Researcher: The target is an RRM domain-containing protein from Plasmodium.

Target sequence: MGNIYAPKDFDEDSTIVVCNFPQKTTISECKNFMQWIGPVIKVEKIPSFMQENNYLVVFCNPYFAKAALEIPLFYENKTKLFTRAVEKRETLWQNINDMITTNMNFFS

Starting binder: SAKLEREQARYKELMDILNNGNLSDREKRALKRALRSRIRRAKRKALSIRQAAFEDPDADLREALQQVKSVFDNLYNFVEELYKAVTQ

The predicted pose of the binder on its target:
Amino acid sequence: MGNIYAPKDFDEDSTIVVCNFPQKTTISECKNFMQWIGPVIKVEKIPSFMQENNYLVVFCNPYFAKAALEIPLFYENKTKLFTRAVEKRETLWQNINDMITTNMNFFS
Amino acid sequence: SAKLEREQARYKELMDILNNGNLSDREKRALKRALRSRIRRAKRKALSIRQAAFEDPDADLREALQQVKSVFDNLYNFVEELYKAVTQ
Repeated sequence: MGNIYAPKDFDEDSTIVVCNFPQKTTISECKNFMQWIGPVIKVEKIPSFMQENNYLVVFCNPYFAKAALEIPLFYENKTKLFTRAVEKRETLWQNINDMITTNMNFFS
Repeated sequence: SAKLEREQARYKELMDILNNGNLSDREKRALKRALRSRIRRAKRKALSIRQAAFEDPDADLREALQQVKSVFDNLYNFVEELYKAVTQ
């Protein structure tokens, strides 16, 4: 799974990636589960090559996203979920600009 | 990174051969022209990818970064193939 951004106009610090939901889990089921941590304002399914069932989850504020990243999560008391922060767009822009600048300077 | 340093070293070695090596002047000029042309195309393409991503607020910046990386990877591959051609 590559780098994942928060949805446009949503707070990156309030957004996480949650991985390893069972294959047949729906967006609604993901949202209902994650709301045990804190209010969720948006869930998006992440497209995957391997038919993985991963989601972007946007909480109402960063506190709940941080909690979700720190707390072990088990779906249906059985399946370990994995969480990680979304990639920040500013960092991605820095990486694009750095790569271009490095090579422009080298081939000047 | 170590990969980029190796790629840059190869380019410097190639330029040394094209400037000072045992090739005819015609061959040196032709290869340098081809290399300069390929470098200019890579620069323009990389800038175009960045501009397109900047103009689209929904752009996948991960994909843009990978495309820019591919542009310069392809340029360094061309450099490596030229290096092999002039050292074999």

Modeller: All structures and binding effects here are computed predictions rather than laboratory measurements.

Researcher: True or false: the binder mutation R50->E would boost affinity for the target.

Modeller: False; predicted affinity drops sharply. R50, on the binder's second helix, lies against target W93, I96 and I100 and hydrogen-bonds to N97. With glutamate, the binder has no reliable placement. A shorter, negative side chain probably cannot reproduce arginine's combination of reach, packing and hydrogen donation.

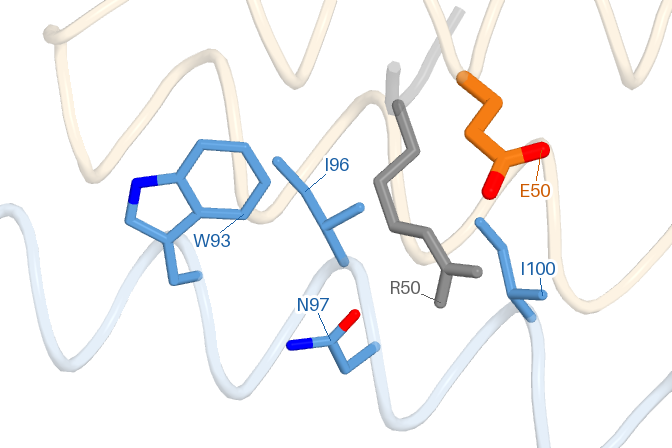
R50->E overlaid on the earlier pose, with the old side chain gray, the new one orange, and target W93, I96, N97 and I100 blue. Throughout, dashed lines are the polar contacts of just the one model drawn; some don't hold up in repeat predictions, and the text doesn't count them.

Researcher: Would F54->Y be preferred over the template, our best design so far?

Modeller: No; neither is predicted to bind better. Either ring on helix 2 rests against target W93, suggesting that the added hydroxyl matters little. Binder L61 loses target I96 and binder L65 loses target M99, without evident cost. The template keeps F54.

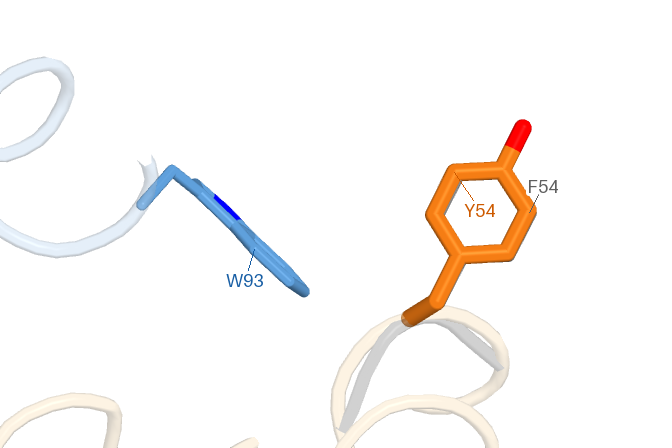
F54->Y beside target W93, with the old binder overlaid on the new pose.

Researcher: I'm worried R50->K, A53->S and L65->I together might wreck binding. Should I be?

Modeller: Yes, binding is predicted to worsen greatly, with no dependable pose. Besides R50's contacts, this step puts at risk those of A53 with target W93 and of helix 3's L65 with target L92, N95, I96 and M99. Each swap looks conservative, but changes reach, polarity or branching, and their effects cannot be separated.

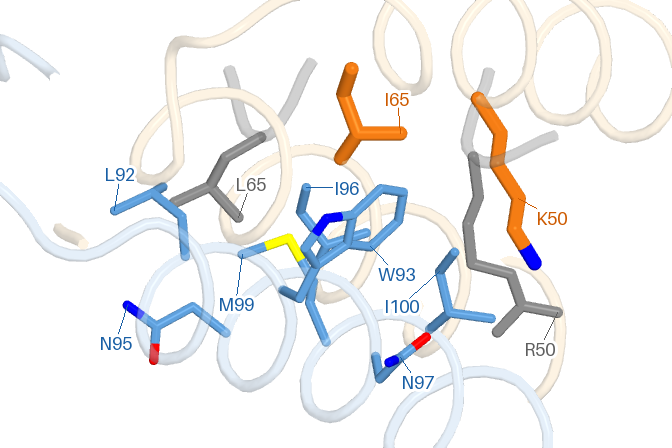
R50->K and L65->I on the earlier pose, near target L92, W93, I96 and I100.

Researcher: Does D58->P strengthen the binder's hold?

Modeller: No, modelled binding gets much weaker. This loop aspartate only grazes target K8, and proline makes no lasting contact. Nearby binder L61, however, loses target R89 and I96. Proline restricts the backbone, so it may distort the approach into helix 3.

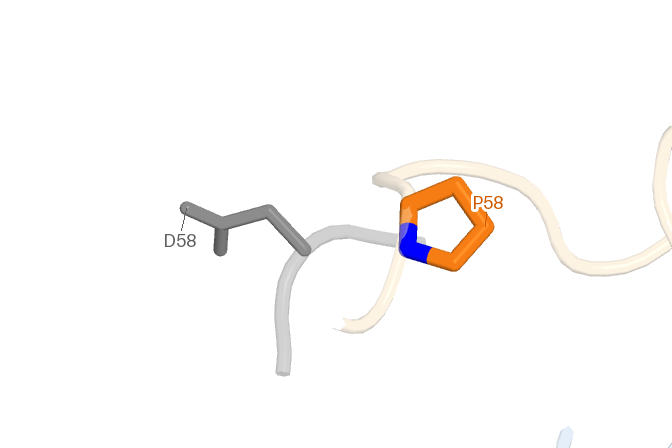
D58->P, with no target residue close enough to draw.

Researcher: True or false: Q8->W, A59->Q and F72->S would raise affinity.

Modeller: False; expected affinity falls steeply, and the binder's position becomes uncertain. In the template, Q8 on helix 1 meets target F106, the loop backbone at A59 hydrogen-bonds to target R89, and F72 on helix 3 covers target I100 and N103. Adding bulk or removing that ring could hurt, but no single cause is isolated.

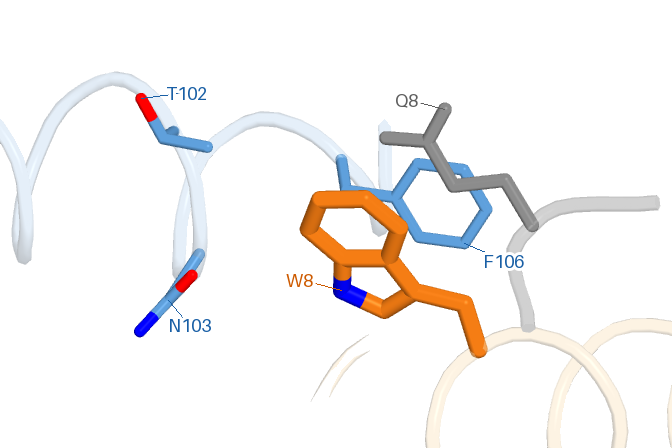
Q8->W beside target T102, N103 and F106.

Researcher: Would a variant with R50->E, F72->L and Y76->M engage the target better?

Modeller: No, the template is predicted to bind far better, and the variant has no trustworthy pose. R50->E is already damaging alone. The other mutations remove rings from helix 3, including Y76, which hydrogen-bonds to target N103 and leans on F107. Whether they add harm is unclear.

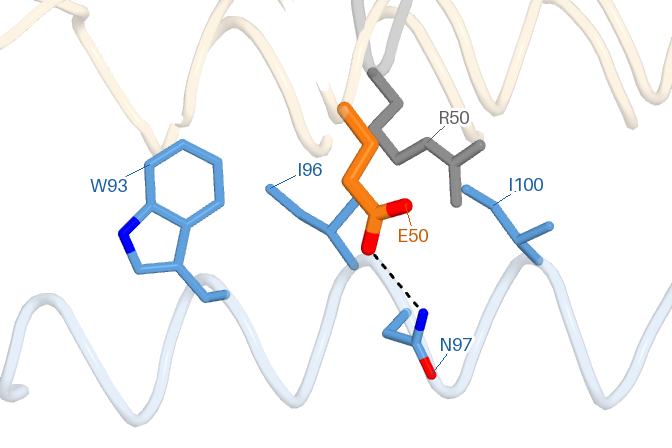
R50->E among target W93, I96, N97 and I100.

Researcher: Should I worry that A46->D, F54->Y and L75->I might spoil binding?

Modeller: Yes, computed binding is far worse, with no clear docking arrangement. A46 on helix 2 sits against target I100, and L75 on helix 3 against target F107. Since F54->Y is neutral alone, the likelier causes are a charge beside a hydrophobic residue or the altered branching at 75.

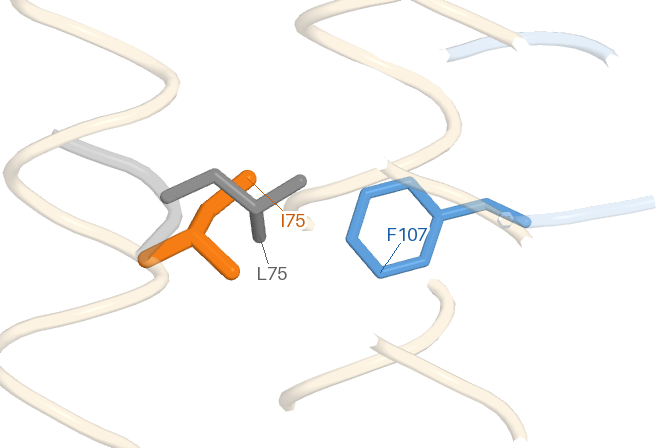
L75->I on the earlier pose, beside target F107.

Researcher: Does V68->W tighten the binder's grip?

Modeller: No, the predicted grip is much weaker. V68 on helix 3 fits against target M99 and I100, whereas the tryptophan variant cannot be placed reliably. The large ring probably overfills a space suited to valine.

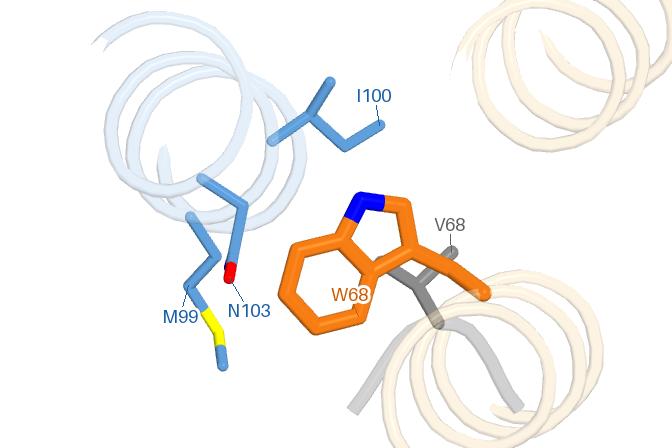
V68->W near target M99, I100 and N103.

Researcher: True or false: R62->T would improve affinity.

Modeller: False; predicted affinity stays about level. R62 on helix 3 lies along target N3 and Y5, while the shorter threonine only brushes target N3, E87 and L92. Arginine's packing seems to contribute little in this design. The starting binder remains the template.

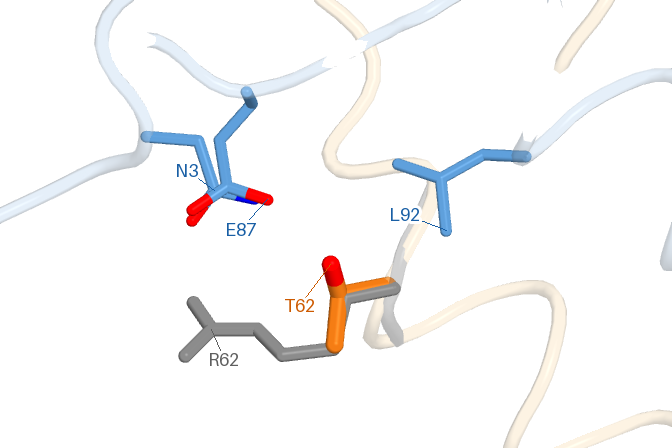
R62->T near target N3, E87 and L92.

Researcher: Would L4->N, L65->Y and K69->F together be preferred over the template?

Modeller: Yes, this variant is predicted to bind better and becomes the template. Y65 keeps leucine's partners, adds target Y5 and N3, and hydrogen-bonds to the N3 backbone. F69, also on helix 3, retains lysine's contact with target M99 and adds G2. On helix 1, L4 scarcely reaches target T102 and N103, and N4 has no stable partner.

Elsewhere, binder R62 gains target P7, while binder A59 and L61 lose target R89, and L61 also loses target I96. Engaging the target's N-terminal loop may outweigh those losses, though no mutation earns individual credit.

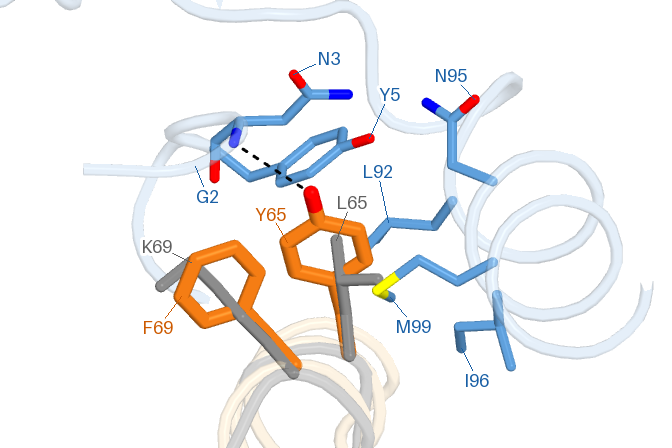
L65->Y and K69->F with target G2, N3, Y5, N95 and M99.

Researcher: I'm concerned K43->L might undermine binding. Should I be?

Modeller: Yes, binding is expected to worsen. K43 on helix 2 touches target M104 and F107 and hydrogen-bonds to the F107 backbone. Leucine meets target N103 and M104 but loses F107, and binder L47 loses target M104. Lysine's amino tip probably supplies an anchor that a hydrocarbon side chain cannot.

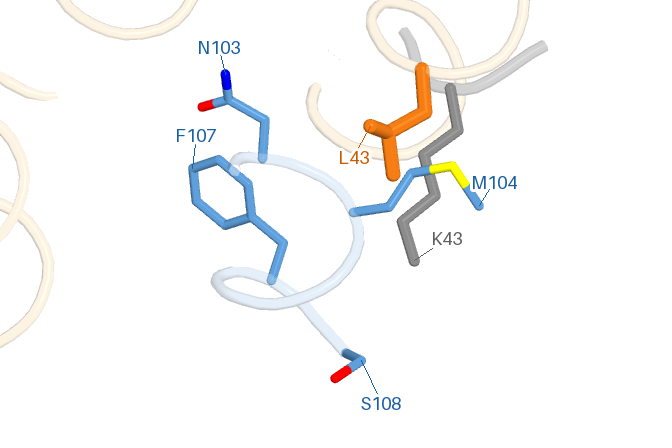
K43->L beside target N103, M104, F107 and S108.

Researcher: Does R50->K alone strengthen the hold?

Modeller: No, predicted binding gets weaker. Lysine preserves the hydrogen bond to target N97 and the packing with W93 and I100, but loses I96. A new contact between binder F69 and target M1 does not compensate. Arginine's broad, flat end may fill this site better, so positive charge alone seems insufficient.

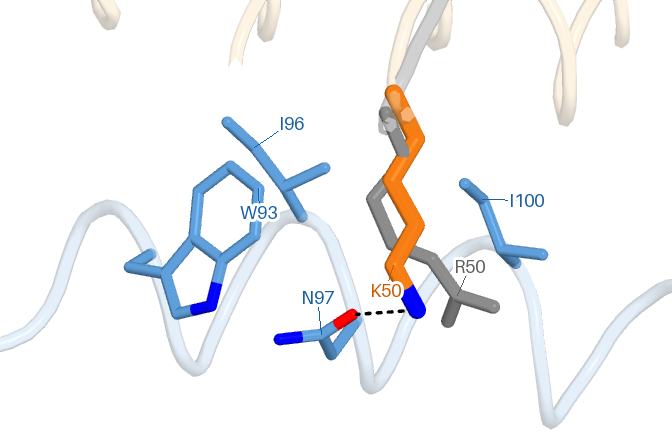
R50->K among target W93, I96, N97 and I100.

Researcher: True or false: Q8->E, Y11->H and L75->Q would boost affinity.

Modeller: False; computed affinity falls heavily, and no convincing pose emerges. Binder Q8 contacts target F106, binder L75 contacts target F107, and Y11 on helix 1 touches both rings. More polar or charged neighbours probably suit these phenylalanines poorly, although the step cannot apportion blame.

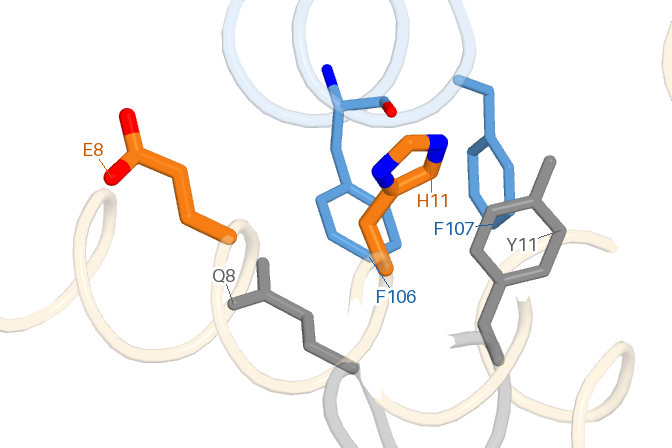
Y11->H and Q8->E on the earlier pose, beside target F106 and F107.

Researcher: Would a variant carrying A53->Y, R62->I and F69->S be favored over the template?

Modeller: No, the template has far better predicted binding. In this template, R62 touches target Y5 and P7, hydrogen-bonds to the Y5 backbone and forms a salt bridge with E44; isoleucine retains only the Y5 packing. S69 keeps target M99 but loses G2. On helix 2, A53 just skims target W93, and tyrosine finds no consistent partner.

Binder R50 also loses target I96, and binder D58 and D60 lose target K8. A looser hold on the N-terminal loop is a plausible joint explanation.

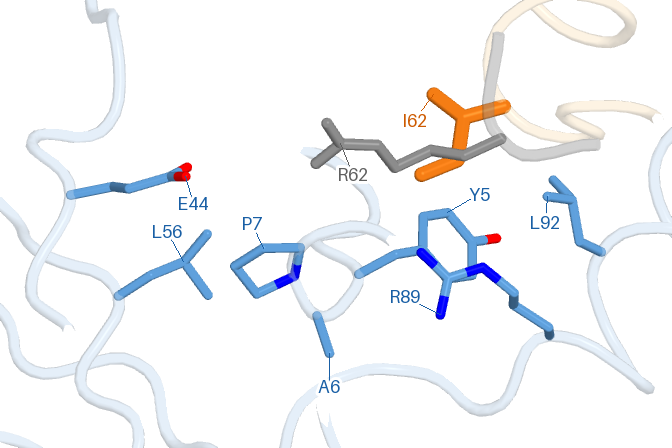
R62->I near target Y5, P7 and E44.

Researcher: I'm worried Y65->Q might wreck binding. Should I be?

Modeller: No, it is predicted to enhance binding greatly, and it joins the template. Glutamine keeps the hydrogen bond to the target's N3 backbone, still lies against Y5, L92, I96 and M99, and adds a hydrogen bond to N95. Binder Q66 and F69 gain target M50, and F69 also reaches target F49, although binder F72 loses target I100.

The slimmer amide may link the target's loop and helix while letting the binder's helix 3 settle against that additional patch.

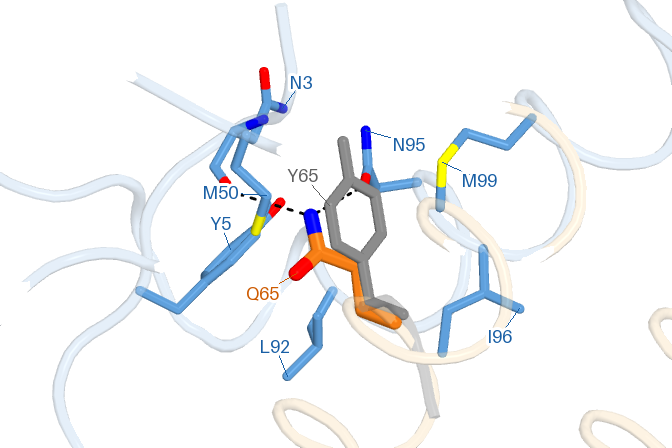
Y65->Q with target N3, Y5, M50, N95 and M99.

Researcher: Does S1->R strengthen the binder's attachment?

Modeller: No, modelled binding becomes much weaker. The binder's terminal serine hydrogen-bonds to the backbone of target M1, while arginine has no persistent contact. Binder F69 loses target G2 and binder S70 loses target F49, though binder A53 gains target W93. A small polar residue may fit better here, but the contacts only partly explain so large a drop.

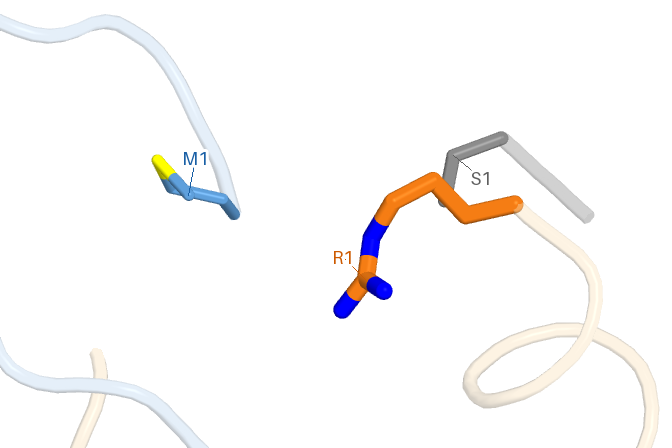
S1->R beside target M1.

Researcher: True or false: R62->Y, Q65->Y and S70->I would increase affinity.

Modeller: False; predicted affinity is far lower. Y62 retains only packing with target Y5. Y65 touches target N95, I96 and M99 without glutamine's hydrogen bonds, and I70 gives up serine's contact with target F49. Binder Q66 loses target M50 and binder F69 loses target G2 and F49, while binder F72 regains target I100. Undoing the favorable Y65->Q probably contributes, but all these helix 3 mutations may share responsibility.

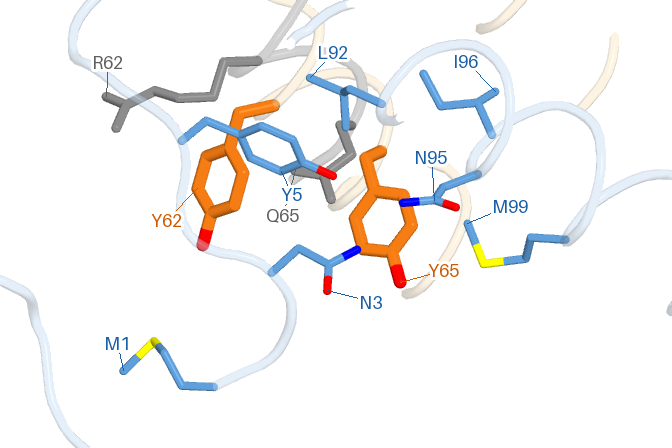
Q65->Y and R62->Y near target N3, Y5, N95, I96 and M99.

Researcher: Would F69->E be preferred for engaging the target?

Modeller: No, the template is expected to bind far better. F69 spans target G2, F49, M50 and M99, whereas glutamate keeps only M99. Binder R62 loses target P7 and the E44 salt bridge, and binder Q65 loses its bond to target N3. Binder A53 and L61 gain target W93 and R89, respectively, without compensating. This largely nonpolar patch probably suits a ring much better than a carboxylate.

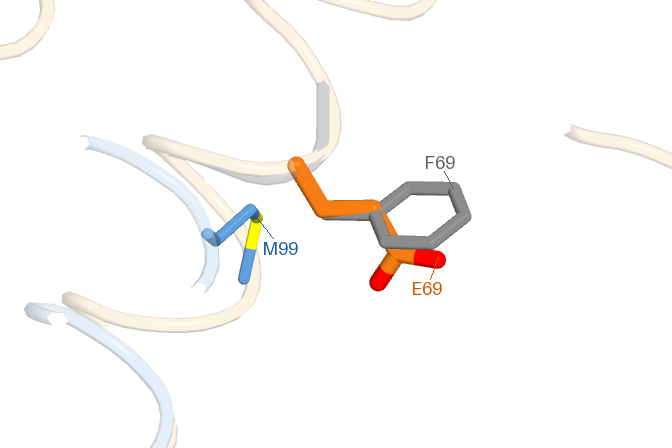
F69->E beside target M99.

Researcher: Should I be concerned that F72->Y might damage binding?

Modeller: Yes, binding is predicted to worsen. Both rings meet target N103, but binder K43 loses its packing and hydrogen bond with target F107, and binder L47 loses target M104. The added hydroxyl may nudge the end of the target's helix away from the binder's helix 2.

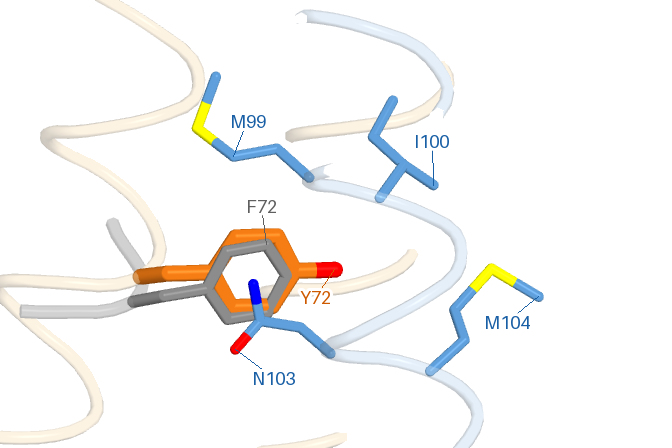
F72->Y among target M99, I100, N103 and M104.

Researcher: Which design comes out best overall?

Modeller: The template carrying L4->N, L65->Q and K69->F relative to the start, with far better predicted binding and a confidently modelled interface.

Final binder: SAKNEREQARYKELMDILNNGNLSDREKRALKRALRSRIRRAKRKALSIRQAAFEDPDADLREAQQQVFSVFDNLYNFVEELYKAVTQ

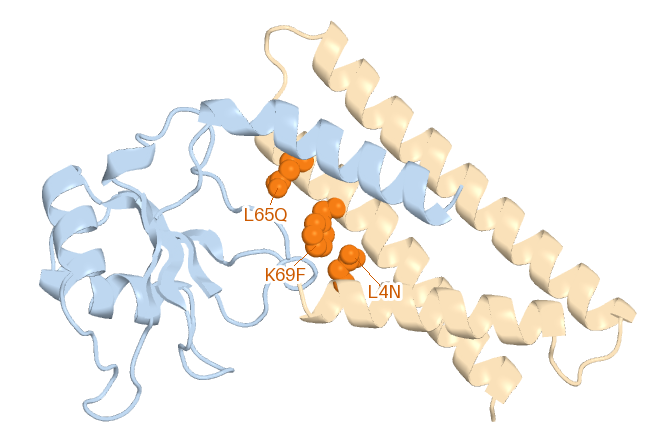
The final complex, with the target pale blue, the binder pale orange and side chains that differ from the start as orange spheres.

Researcher: What does this target want from a binder?

Modeller: The predictions favor covering the target's hydrophobic helical face from L92 to F107 while also holding its N-terminal loop and the F49 and M50 patch. On the binder, that means glutamine at 65 to hydrogen-bond with both loop and helix, and phenylalanine at 69 to span the nonpolar surface. They favor arginine at 50 and lysine at 43, whose long side chains combine packing with hydrogen bonding, plus compact valine at 68, phenylalanine at 72 and serine at 1.

Binder Y11 and L75 against target F107, and binder R62 against target E44, also look useful, but that evidence comes from combined mutations, and R62 is replaceable in the starting design. Position 54 tolerates either phenylalanine or tyrosine.

The predictions argue against glutamate at 50 or 69, great bulk at 68, proline at 58 and arginine at 1. Even lysine at 50 or an extra hydroxyl at 72 costs predicted binding, so these sites appear to need a particular shape as well as suitable chemistry.